Interviewer: The target is a YCII-related domain-containing protein from the Terrabacteria group: MQYLVTVIEEFLPGGVRADESGSATPDEDGAIAEFNRRLKADGHWVFVGGLASPSTATVVDNRGEEPMITDGPFLESKEHLAGIWVIEAADLDAALKIAVEASKACNRKVEVRPFL

The starting antibody Fv, numbered sequentially along each chain, is: VH: EVQLLESGGGLVQPGGSLRLSCAASGFTVEDRFMSWVRQAPGKGLEWVSSISIVYGSTYYADSVKGRFTISRDNSKNTLYLQMNSLRAEDTAVYYCARMPGYYGGKKEVDAVWGQGTTVTVSS VL: QAVLTQPASLSASPGASASLTCTLRSGFNVGKFYIYWYQQKPGSPPQYLLRYKSDSNKQQGSGVPSRFSGSKDASANAGILLISGLQSEDEADYYCMIYLRMHMVFGGGTKLTVL

Co-folded model of the target and the binder:
């Protein structure tokens, strides 16, 4: 069973991080690297990706008569996705245990959603 | 045992290019946050560029962005700095450095600096 | 305006203590940052001394004597490197550094003279 684990971060309008300092250090990068190594070793790793700032987003909507292409994220919010894991786990309880470790490693909130 | 050795510095005219190399021994470059830091004659330390562990994300000082490229060759355990469109203000000793921290294990990662390689940009 | 400000020079006597400051520009909260400290002697690369965020979040560099310690003065918005029991070999340039959005930002450095 595959699960999407999304990293949630606060951003200012225009996609600048809400963290007034942006004070992350290489320690978090190292912690994420170790967590990813364990995911691979334990057979849970499918895909990992970081996302650029929501200010780089573009919305494409071609449900009408003509395509609409709009700069910016589709949702006006303080919180946006900053990255993802796609993981393989036996069930939601196993996925949540993995997500607890993910949240600690990246020092951010994460959301767990099963794939269909 | 852990060492960083820079090379590739030299005298170059403005607008020219150089590629700096940083050979690492005693650890794997791919597993560490690595940086280039420079020091102009008689001046302080100035950060140039870094490369991250997880994504290999690259970071650049505004003064070098678009002209310099940091990279690594994991098969050679070597960090590089490609410097293009060089200017007189790029004249400095360039240090390769492994940054200190606590990288996901129980053991601390010590800082390591190379001895530096000198780049002189002059007509 | 510089993000980190250090006094250009400081003098102190052997056996005394030196308190080196690293002041963050208005708009940054020193409490949020690890303050990294480096020592540099003439003709040598910098050497890592320590980093300090809080008493529970700090790291001493390998082989760095315990007479080097970090702290903060929140009212001054400054990191502090304390060197106690000053020795002649402590005469050097001292740089503070922070990570800001994964960019390394150095202070201008303080030349410590031990007289």
């Amino acid at each position: 069973m595959q699960y999407l684990v999304t990293v949630i971060e606060e951003f200012l309008p225009g996609g600048v991080r809400a963290d007034e300092s942006g004070s992350a250090t290489p320690d978090e990068d190292g912690a994420i690297a170790e967590f990813n190594r364990r995911l691979k070793a334990d057979g849970h790793w499918v895909f990992v990706g970081g996302l650029a700032s929501p200010s780089t987003a573009t919305v494409v909507d071609n449900r009408g008569e003509e395509p609409m292409i709009t700069d910016g994220p589709f949702l006006e919010s303080k919180e946006h996705l900053a990255g993802i894991w796609v993981i393989e786990a036996a069930d939601l309880d196993a996925a949540l245990k993995i997500a607890v470790e993910a949240s600690k490693a990246c020092n951010r909130k994460v959301e767990v959603r099963p794939f269909l | 045992e852990v060492q960083l050795l820079e090379s590739g510095g030299g005298l170059v005219q403005p607008g020219g290019s150089l590629r700096l190399s940083c050979a690492a021994s005693g650890f794997t470059v791919e597993d560490r946050f690595m940086s280039w830091v420079r020091q102009a004659p008689g001046k302080g330390l100035e950060w140039v560029s870094s490369i991250s562990i997880v994504y290999g994300s690259t970071y650049y000082a505004d003064s070098v962005k678009g002209r310099f490229t940091i990279s690594r060759d994991n098969s050679k355990n070597t960090l590089y700095l490609q410097m293009n469109s060089l200017r007189a203000e790029d004249t400095a000793v360039y240090y390769c450095a492994r940054m200190p921290g606590y990288y996901g294990g129980k053991k601390e990662v010590d800082a390591v600096w190379g001895q530096g390689t000198t780049v002189t940009v002059s007509s | 305006q510089a993000v980190l400000t250090q006094p250009a020079s400081l003098s102190a006597s052997p056996g005394a203590s030196a308190s080196l400051t690293c002041t963050l520009r208005s708009g940054f909260n020193v409490g949020k940052f690890y303050i990294y400290w480096y020592q540099q002697k003439p003709g040598s690369p910098p050497q890592y001394l320590l980093r300090y965020k809080s008493d529970s979040n700090k790291q001493q560099g390998s082989g760095v004597p315990s007479r080097f310690s970090g702290s903060k003065d929140a009212s001054a918005n400054a990191g502090i490197l304390l060197i106690s029991g000053l020795q002649s070999e402590d005469e050097a340039d001292y740089y503070c550094m922070i990570y800001l959005r994964m960019h390394m930002v150095f202070g201008g450095g303080t030349k410590l003279t031990v007289l």

Designer: Every structure and effect here is predicted; nothing is measured.

Interviewer: The first step makes heavy-chain Ser52→Gly, Val54→Ile and Tyr55→Leu. Ser52 grazes target Asp29, Val54 contacts target Asp29, Ile32 and Ala33, and Tyr55 lies against target Val48 through Gly50. Stronger binder, weaker binder, or no change?

Designer: Much weaker, by prediction, with no reliable placement on the target. Leucine cannot reproduce tyrosine's hydrogen bond to the target's Gly50 backbone, which may contribute. The start remains our reference.

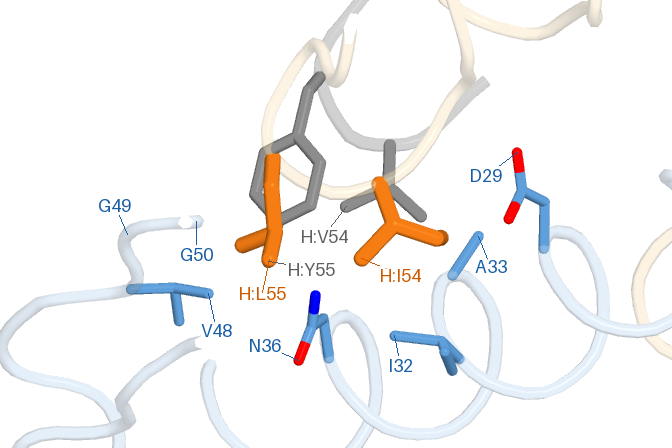
Heavy-chain Val54→Ile and Tyr55→Leu near target Asp29, Ile32 and Val48 through Gly50, with old side chains gray, new ones orange and target residues blue. The close-ups each come from a single predicted structure, whose polar contacts are dashed; some don't hold up in repeat predictions, and the text doesn't count them.

Interviewer: Next come heavy-chain Ser52→Tyr and light-chain Lys32→His and Tyr99→Thr. Lys32's backbone hydrogen-bonds to target Ser23, and Tyr99 rests on target Thr25 and Pro26. My budget covers only improved binding. Does this qualify?

Designer: It doesn't; predicted binding drops sharply, and no dependable pose emerges. Losing the ring against the target's proline could matter, as could crowding at heavy-chain 52.

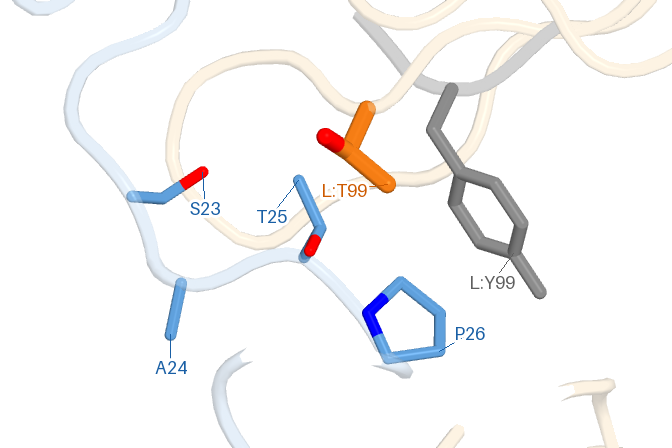
Light-chain Tyr99→Thr beside target Thr25 and Pro26.

Interviewer: Take heavy-chain Ile53→Lys and light-chain Met102→Tyr. Ile53 touches target Asp29 and Ala33, and Met102 touches target Thr25 and Pro26. True or false: this binds less tightly than the reference.

Designer: True, it is predicted to bind far less tightly. Without a trustworthy pose, I can only suspect that the added charge or bulk fits poorly.

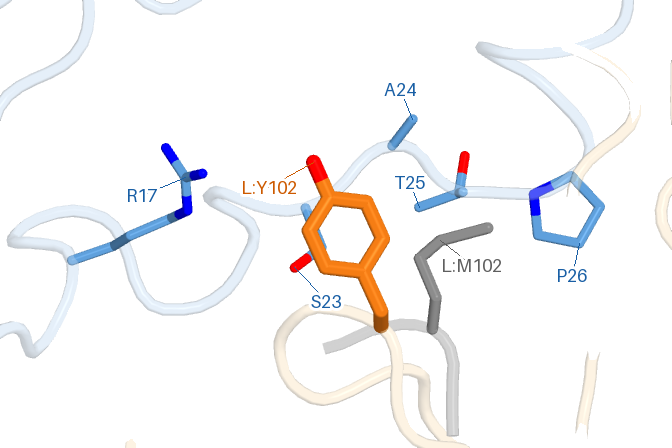
Light-chain Met102→Tyr near target Thr25 and Pro26.

Interviewer: Heavy-chain Tyr103→Phe alters a ring against target Asp27 and Gly30, and light-chain Asn29→Ser a residue brushing target Glu20. Tell me plainly, does the pair help or harm?

Designer: Neither, really, in the prediction. Phe103 only skims target Glu34, and Ser29 has no lasting contact, so the old contacts seem dispensable in this pose. The reference stays.

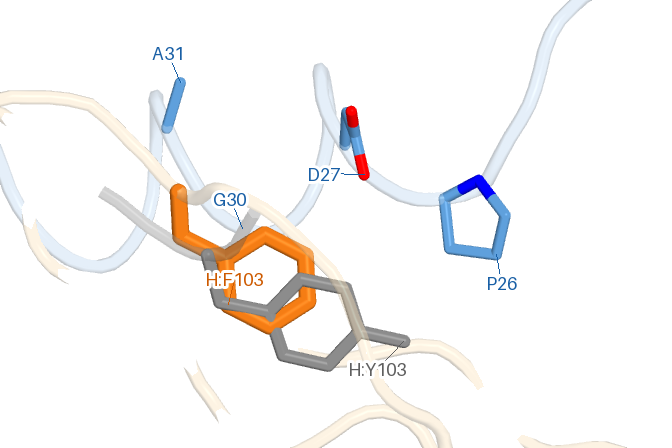
Heavy-chain Tyr103→Phe beside target Asp27 and Gly30.

Interviewer: Light-chain Tyr34→Trp and Tyr99→Phe change two rings on target Thr25, the latter also on Pro26. Do they leave binding intact?

Designer: Yes, modelled binding is essentially untouched. Both new rings keep those contacts, and light-chain Lys32 gains a salt bridge to target Glu20. Aromatic packing probably matters more here than the hydroxyls. Neither substitution carries forward.

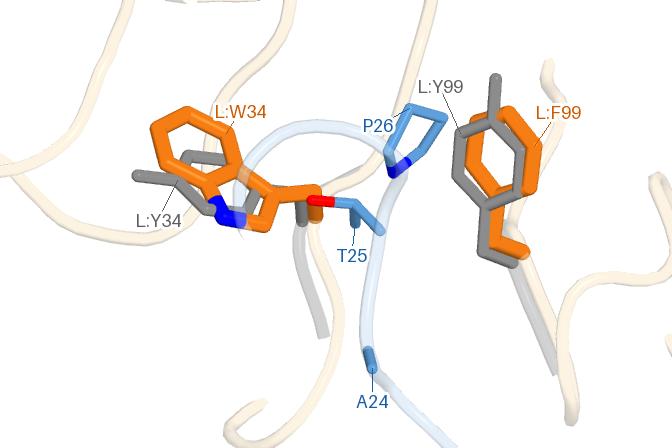
Light-chain Tyr34→Trp and Tyr99→Phe with target Ala24, Thr25 and Pro26.

Interviewer: Consider heavy-chain Ile53→Gln, Val54→Glu and Gly104→Lys. The first two sit against the target helix at Asp29 and Ala33, while Gly104 grazes its Gly30, Ala31 and Glu34. Does this enhance binding?

Designer: No, it greatly reduces predicted binding, leaving the pose uncertain. Plausibly, polar side chains spoil the hydrophobic packing, and glutamate repels target Asp29.

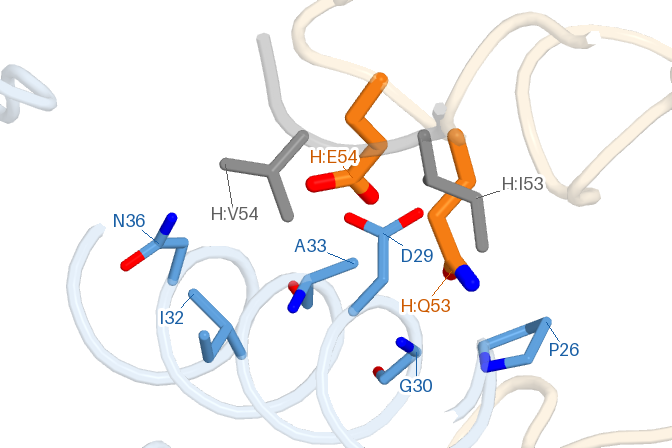
Heavy-chain Ile53→Gln and Val54→Glu, overlaid on the reference pose, near target Asp29, Ile32 and Ala33.

Interviewer: Now heavy-chain Tyr55→Gly and Tyr103→Phe, with light-chain Lys32→Arg. The originals meet the target's strand, helix and Ser23, respectively. Which bin: stronger, weaker or unchanged?

Designer: Weaker, as computed. Arg32 adds a hydrogen bond to the target's Glu20 backbone, but Gly55 and Phe103 make no stable contact, and light-chain Met102 leaves target Pro26. Since Phe103 is tolerated in an earlier pair, losing Tyr55 is my main suspect.

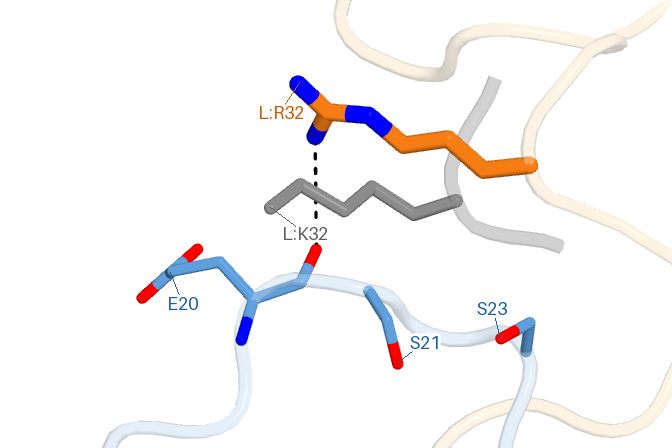
Light-chain Lys32→Arg near target Glu20, Ser21 and Ser23.

Interviewer: This step pairs heavy-chain Tyr102→Ser with light-chain Met102→Ile. The tyrosine's backbone bonds to target Asp27, and the methionine lies on target Thr25 and Pro26. Does it earn a place in my budget?

Designer: It does; predicted binding goes up, making this the new reference. Ser102 keeps the backbone bond, which needs no ring. The pose shifts: Ile102 and heavy-chain Tyr59 meet target Glu20 and Ser23, and heavy-chain Tyr60's backbone bonds to target Arg17. Light-chain Lys32 and Phe33 release target Ser23, and heavy-chain Tyr55 releases target Val48. The new hold on the target loop may explain the gain, though neither substitution can claim it alone.

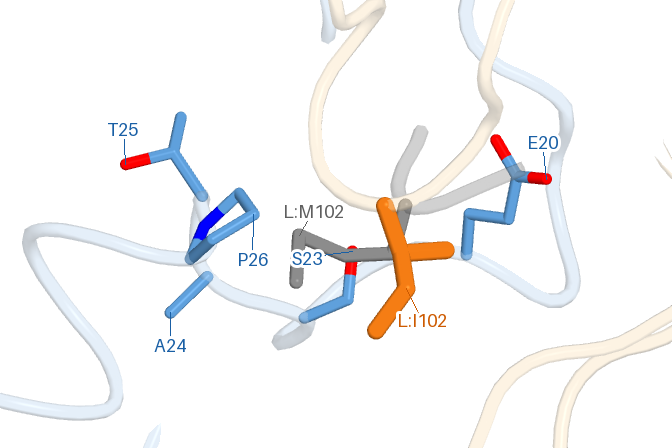
Light-chain Met102→Ile among target Glu20, Ser23, Thr25 and Pro26.

Interviewer: Next are heavy-chain Gly104→Ala and light-chain Tyr34→Leu and Arg101→Lys. Gly104 and Tyr34 skim the target helix. Arg101 pairs with target Glu9, touches target Val16 and bonds to the target's Ser23 backbone. True or false: binding loosens.

Designer: True, according to the prediction. Ala104 gains packing against target Glu34, and Leu34 still grazes target Asp27. Lys101 keeps the salt bridge and stays near the like-charged target Arg108, but loses the Val16 and Ser23 contacts. Arginine may therefore offer more than charge.

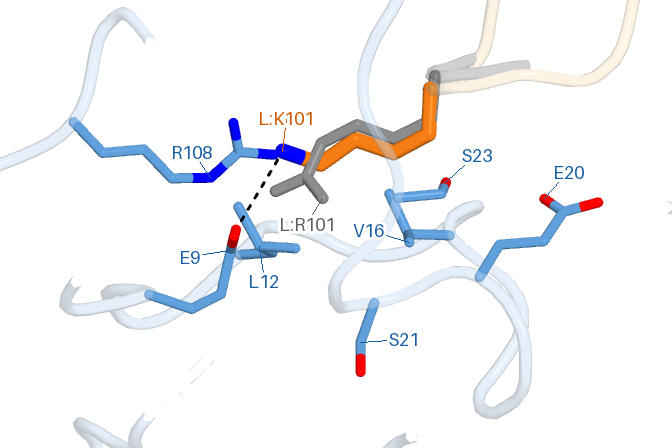
Light-chain Arg101→Lys with target Glu9, Val16, Ser23 and Arg108.

Interviewer: Heavy-chain Ile53→Leu changes a contact with target Asp29 and Ala33, and light-chain His103→Ile a faint one with target Arg17 and Glu20. Help or harm?

Designer: Harm, and the predicted loss is large. Leu53 keeps its contacts, while Ile103 holds none. Heavy-chain Tyr55 regains target Val48 but loses its Gly50 bond, and heavy-chain Tyr59 and Tyr60 lose target Glu20 and Arg17, respectively. The damage may thus be indirect.

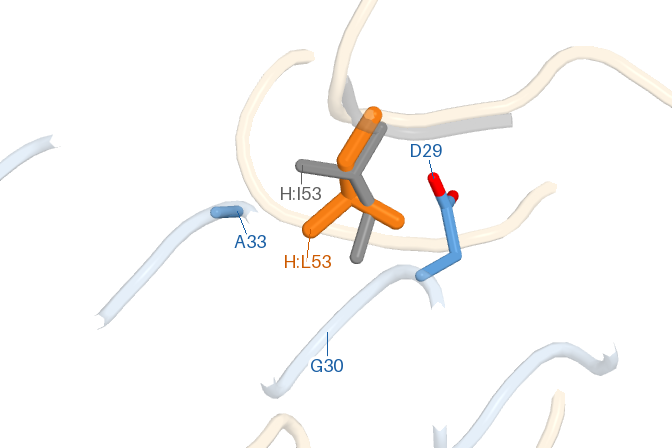
Heavy-chain Ile53→Leu beside target Asp29, Gly30 and Ala33.

Interviewer: Take heavy-chain Asp31→Phe, Tyr59→Trp and Tyr103→Phe. Asp31 forms a salt bridge with target Arg37, Tyr59 covers target Glu20 and Ser23, and Tyr103 touches target Gly30. Is binding left intact?

Designer: No, modelled binding is impaired. Trp59 preserves its packing, but neither phenylalanine engages the target steadily. The missing salt bridge is a plausible cost.

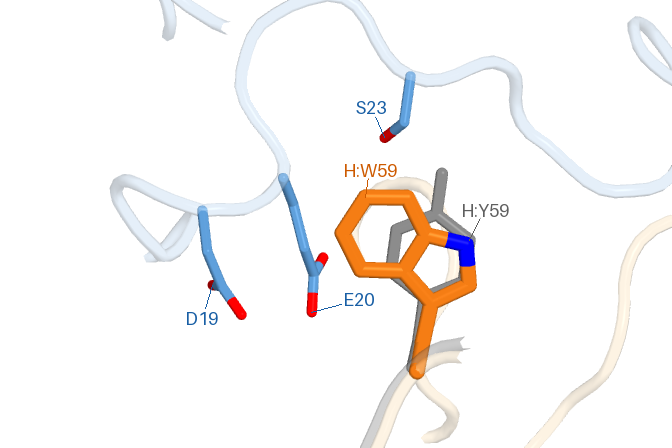
Heavy-chain Tyr59→Trp near target Asp19, Glu20 and Ser23.

Interviewer: Heavy-chain Gly104→Gln adds a side chain beside the target helix, and light-chain Arg51→Lys alters a framework salt bridge to target Asp27. Is binding enhanced?

Designer: No, it is expected to fall. Gln104 finds no stable partner, and Lys51 scarcely reaches Asp27. Lysine's shorter reach may be the problem.

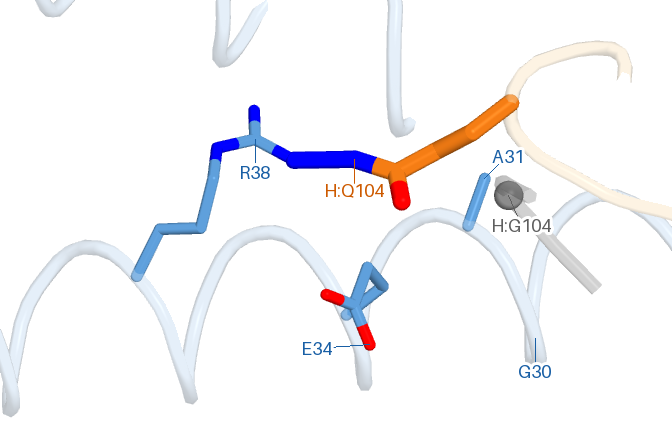
Heavy-chain Gly104→Gln near target Gly30, Ala31 and Glu34.

Interviewer: How would you sort heavy-chain Tyr59→His with light-chain Tyr34→Lys: stronger, weaker or unchanged? Tyr59 lies on target Glu20 and Ser23, and Tyr34 brushes target Asp27.

Designer: Far weaker, by prediction. His59 merely grazes Ser23, heavy-chain Tyr60 loses target Arg17, and light-chain Phe28 loses target Gly15. Lys34 bridges to Asp27, but light-chain Arg51 no longer does, so the new charge appears to displace an existing partner.

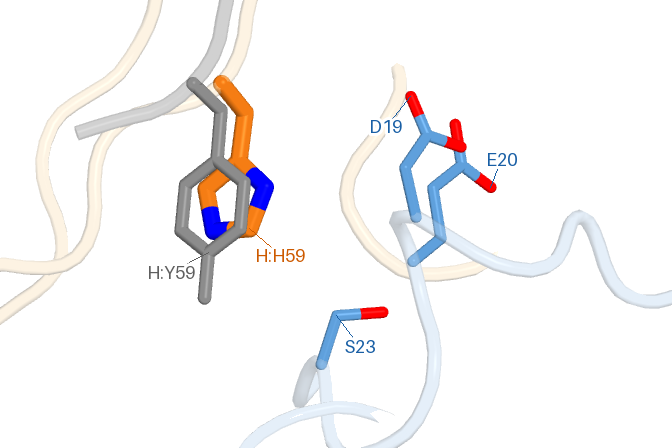
Heavy-chain Tyr59→His beside target Asp19, Glu20 and Ser23.

Interviewer: Now heavy-chain Gly104→Phe, at the edge of the target helix, and light-chain Arg101→Glu, replacing the partner of target Glu9, Val16 and Ser23. Does this qualify for the budget?

Designer: It doesn't; computed binding falls steeply, with no convincing pose. Glutamate near the acidic target Glu9 and Glu20 is probably repelled, and phenylalanine may crowd the helix.

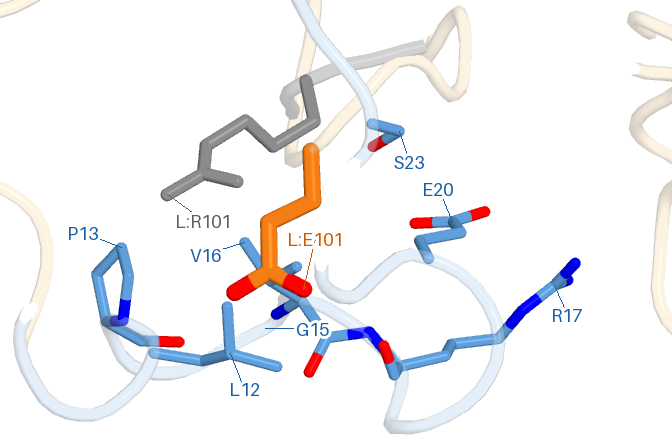
Light-chain Arg101→Glu, overlaid on the reference pose, near target Val16, Arg17, Glu20 and Ser23.

Interviewer: Consider heavy-chain Ser52→Lys and Ser102→Asn with light-chain Phe28→Thr. Ser52 grazes target Asp29, Ser102's backbone bonds to target Asp27, and Phe28 covers target Gly14 and Gly15. True or false: this binds less tightly than the reference.

Designer: False; it is predicted to bind more tightly and becomes the reference. Lys52 packs against Asp29, Asn102 adds packing to its Asp27 bond, and Thr28 just brushes target Glu20. The pose shifts again. Heavy-chain Phe33 gains target Ala24 and Thr25, and heavy-chain Tyr55 regains target Val48, while heavy-chain Tyr59 and Tyr60 release the target loop. A closer fit around the two aspartates may be responsible, but no substitution is isolated.

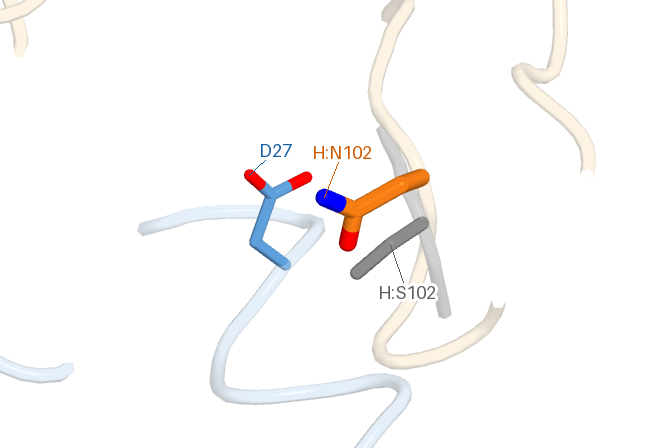
Heavy-chain Ser102→Asn beside target Asp27.

Interviewer: Which design comes out best overall?

Designer: This one, carrying heavy-chain Ser52→Lys and Tyr102→Asn with light-chain Phe28→Thr and Met102→Ile. Its predicted binding is far better than the start's, though confidence in the interface is moderate.

Its sequence is: VH: EVQLLESGGGLVQPGGSLRLSCAASGFTVEDRFMSWVRQAPGKGLEWVSSIKIVYGSTYYADSVKGRFTISRDNSKNTLYLQMNSLRAEDTAVYYCARMPGNYGGKKEVDAVWGQGTTVTVSS VL: QAVLTQPASLSASPGASASLTCTLRSGTNVGKFYIYWYQQKPGSPPQYLLRYKSDSNKQQGSGVPSRFSGSKDASANAGILLISGLQSEDEADYYCMIYLRIHMVFGGGTKLTVL

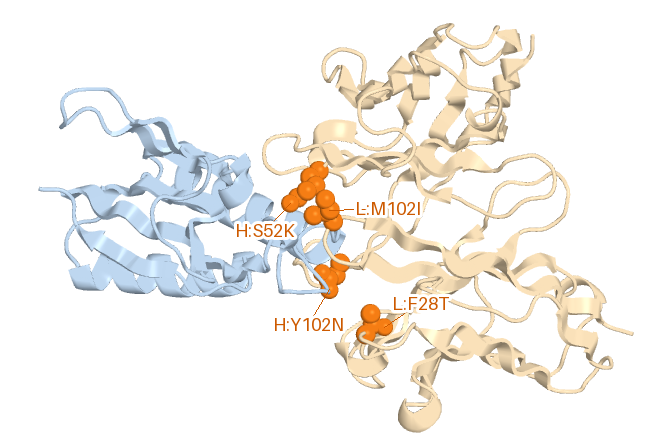
The whole final complex, with the target pale blue, the binder pale orange and side chains that differ from the start as orange spheres.

Interviewer: So what does this target want from a binder?

Designer: The predictions favor a close fit around its helix at Asp27 and Asp29. Target Asp27 takes a salt bridge from light-chain Arg51 and backbone hydrogen bonds from heavy-chain 102 through 104, with asparagine fitting at 102. Target Asp29 meets heavy-chain Lys52 and the branched, hydrophobic Ile53 and Val54.

They also favor rings at heavy-chain 33 and light-chain 99 against target Thr25 and Pro26, tyrosine at heavy-chain 55 against the target strand, and arginine at light-chain 101 by target Val16 and Glu20.

They disfavor polar replacements at heavy-chain 53 and 54, enlarging heavy-chain Gly104, replacing either of those light-chain arginines, and adding a rival lysine near target Asp27. Even the conservative swaps at heavy-chain 53 and 54 appear in much poorer variants. Because every step combines substitutions, each of these preferences remains an inference.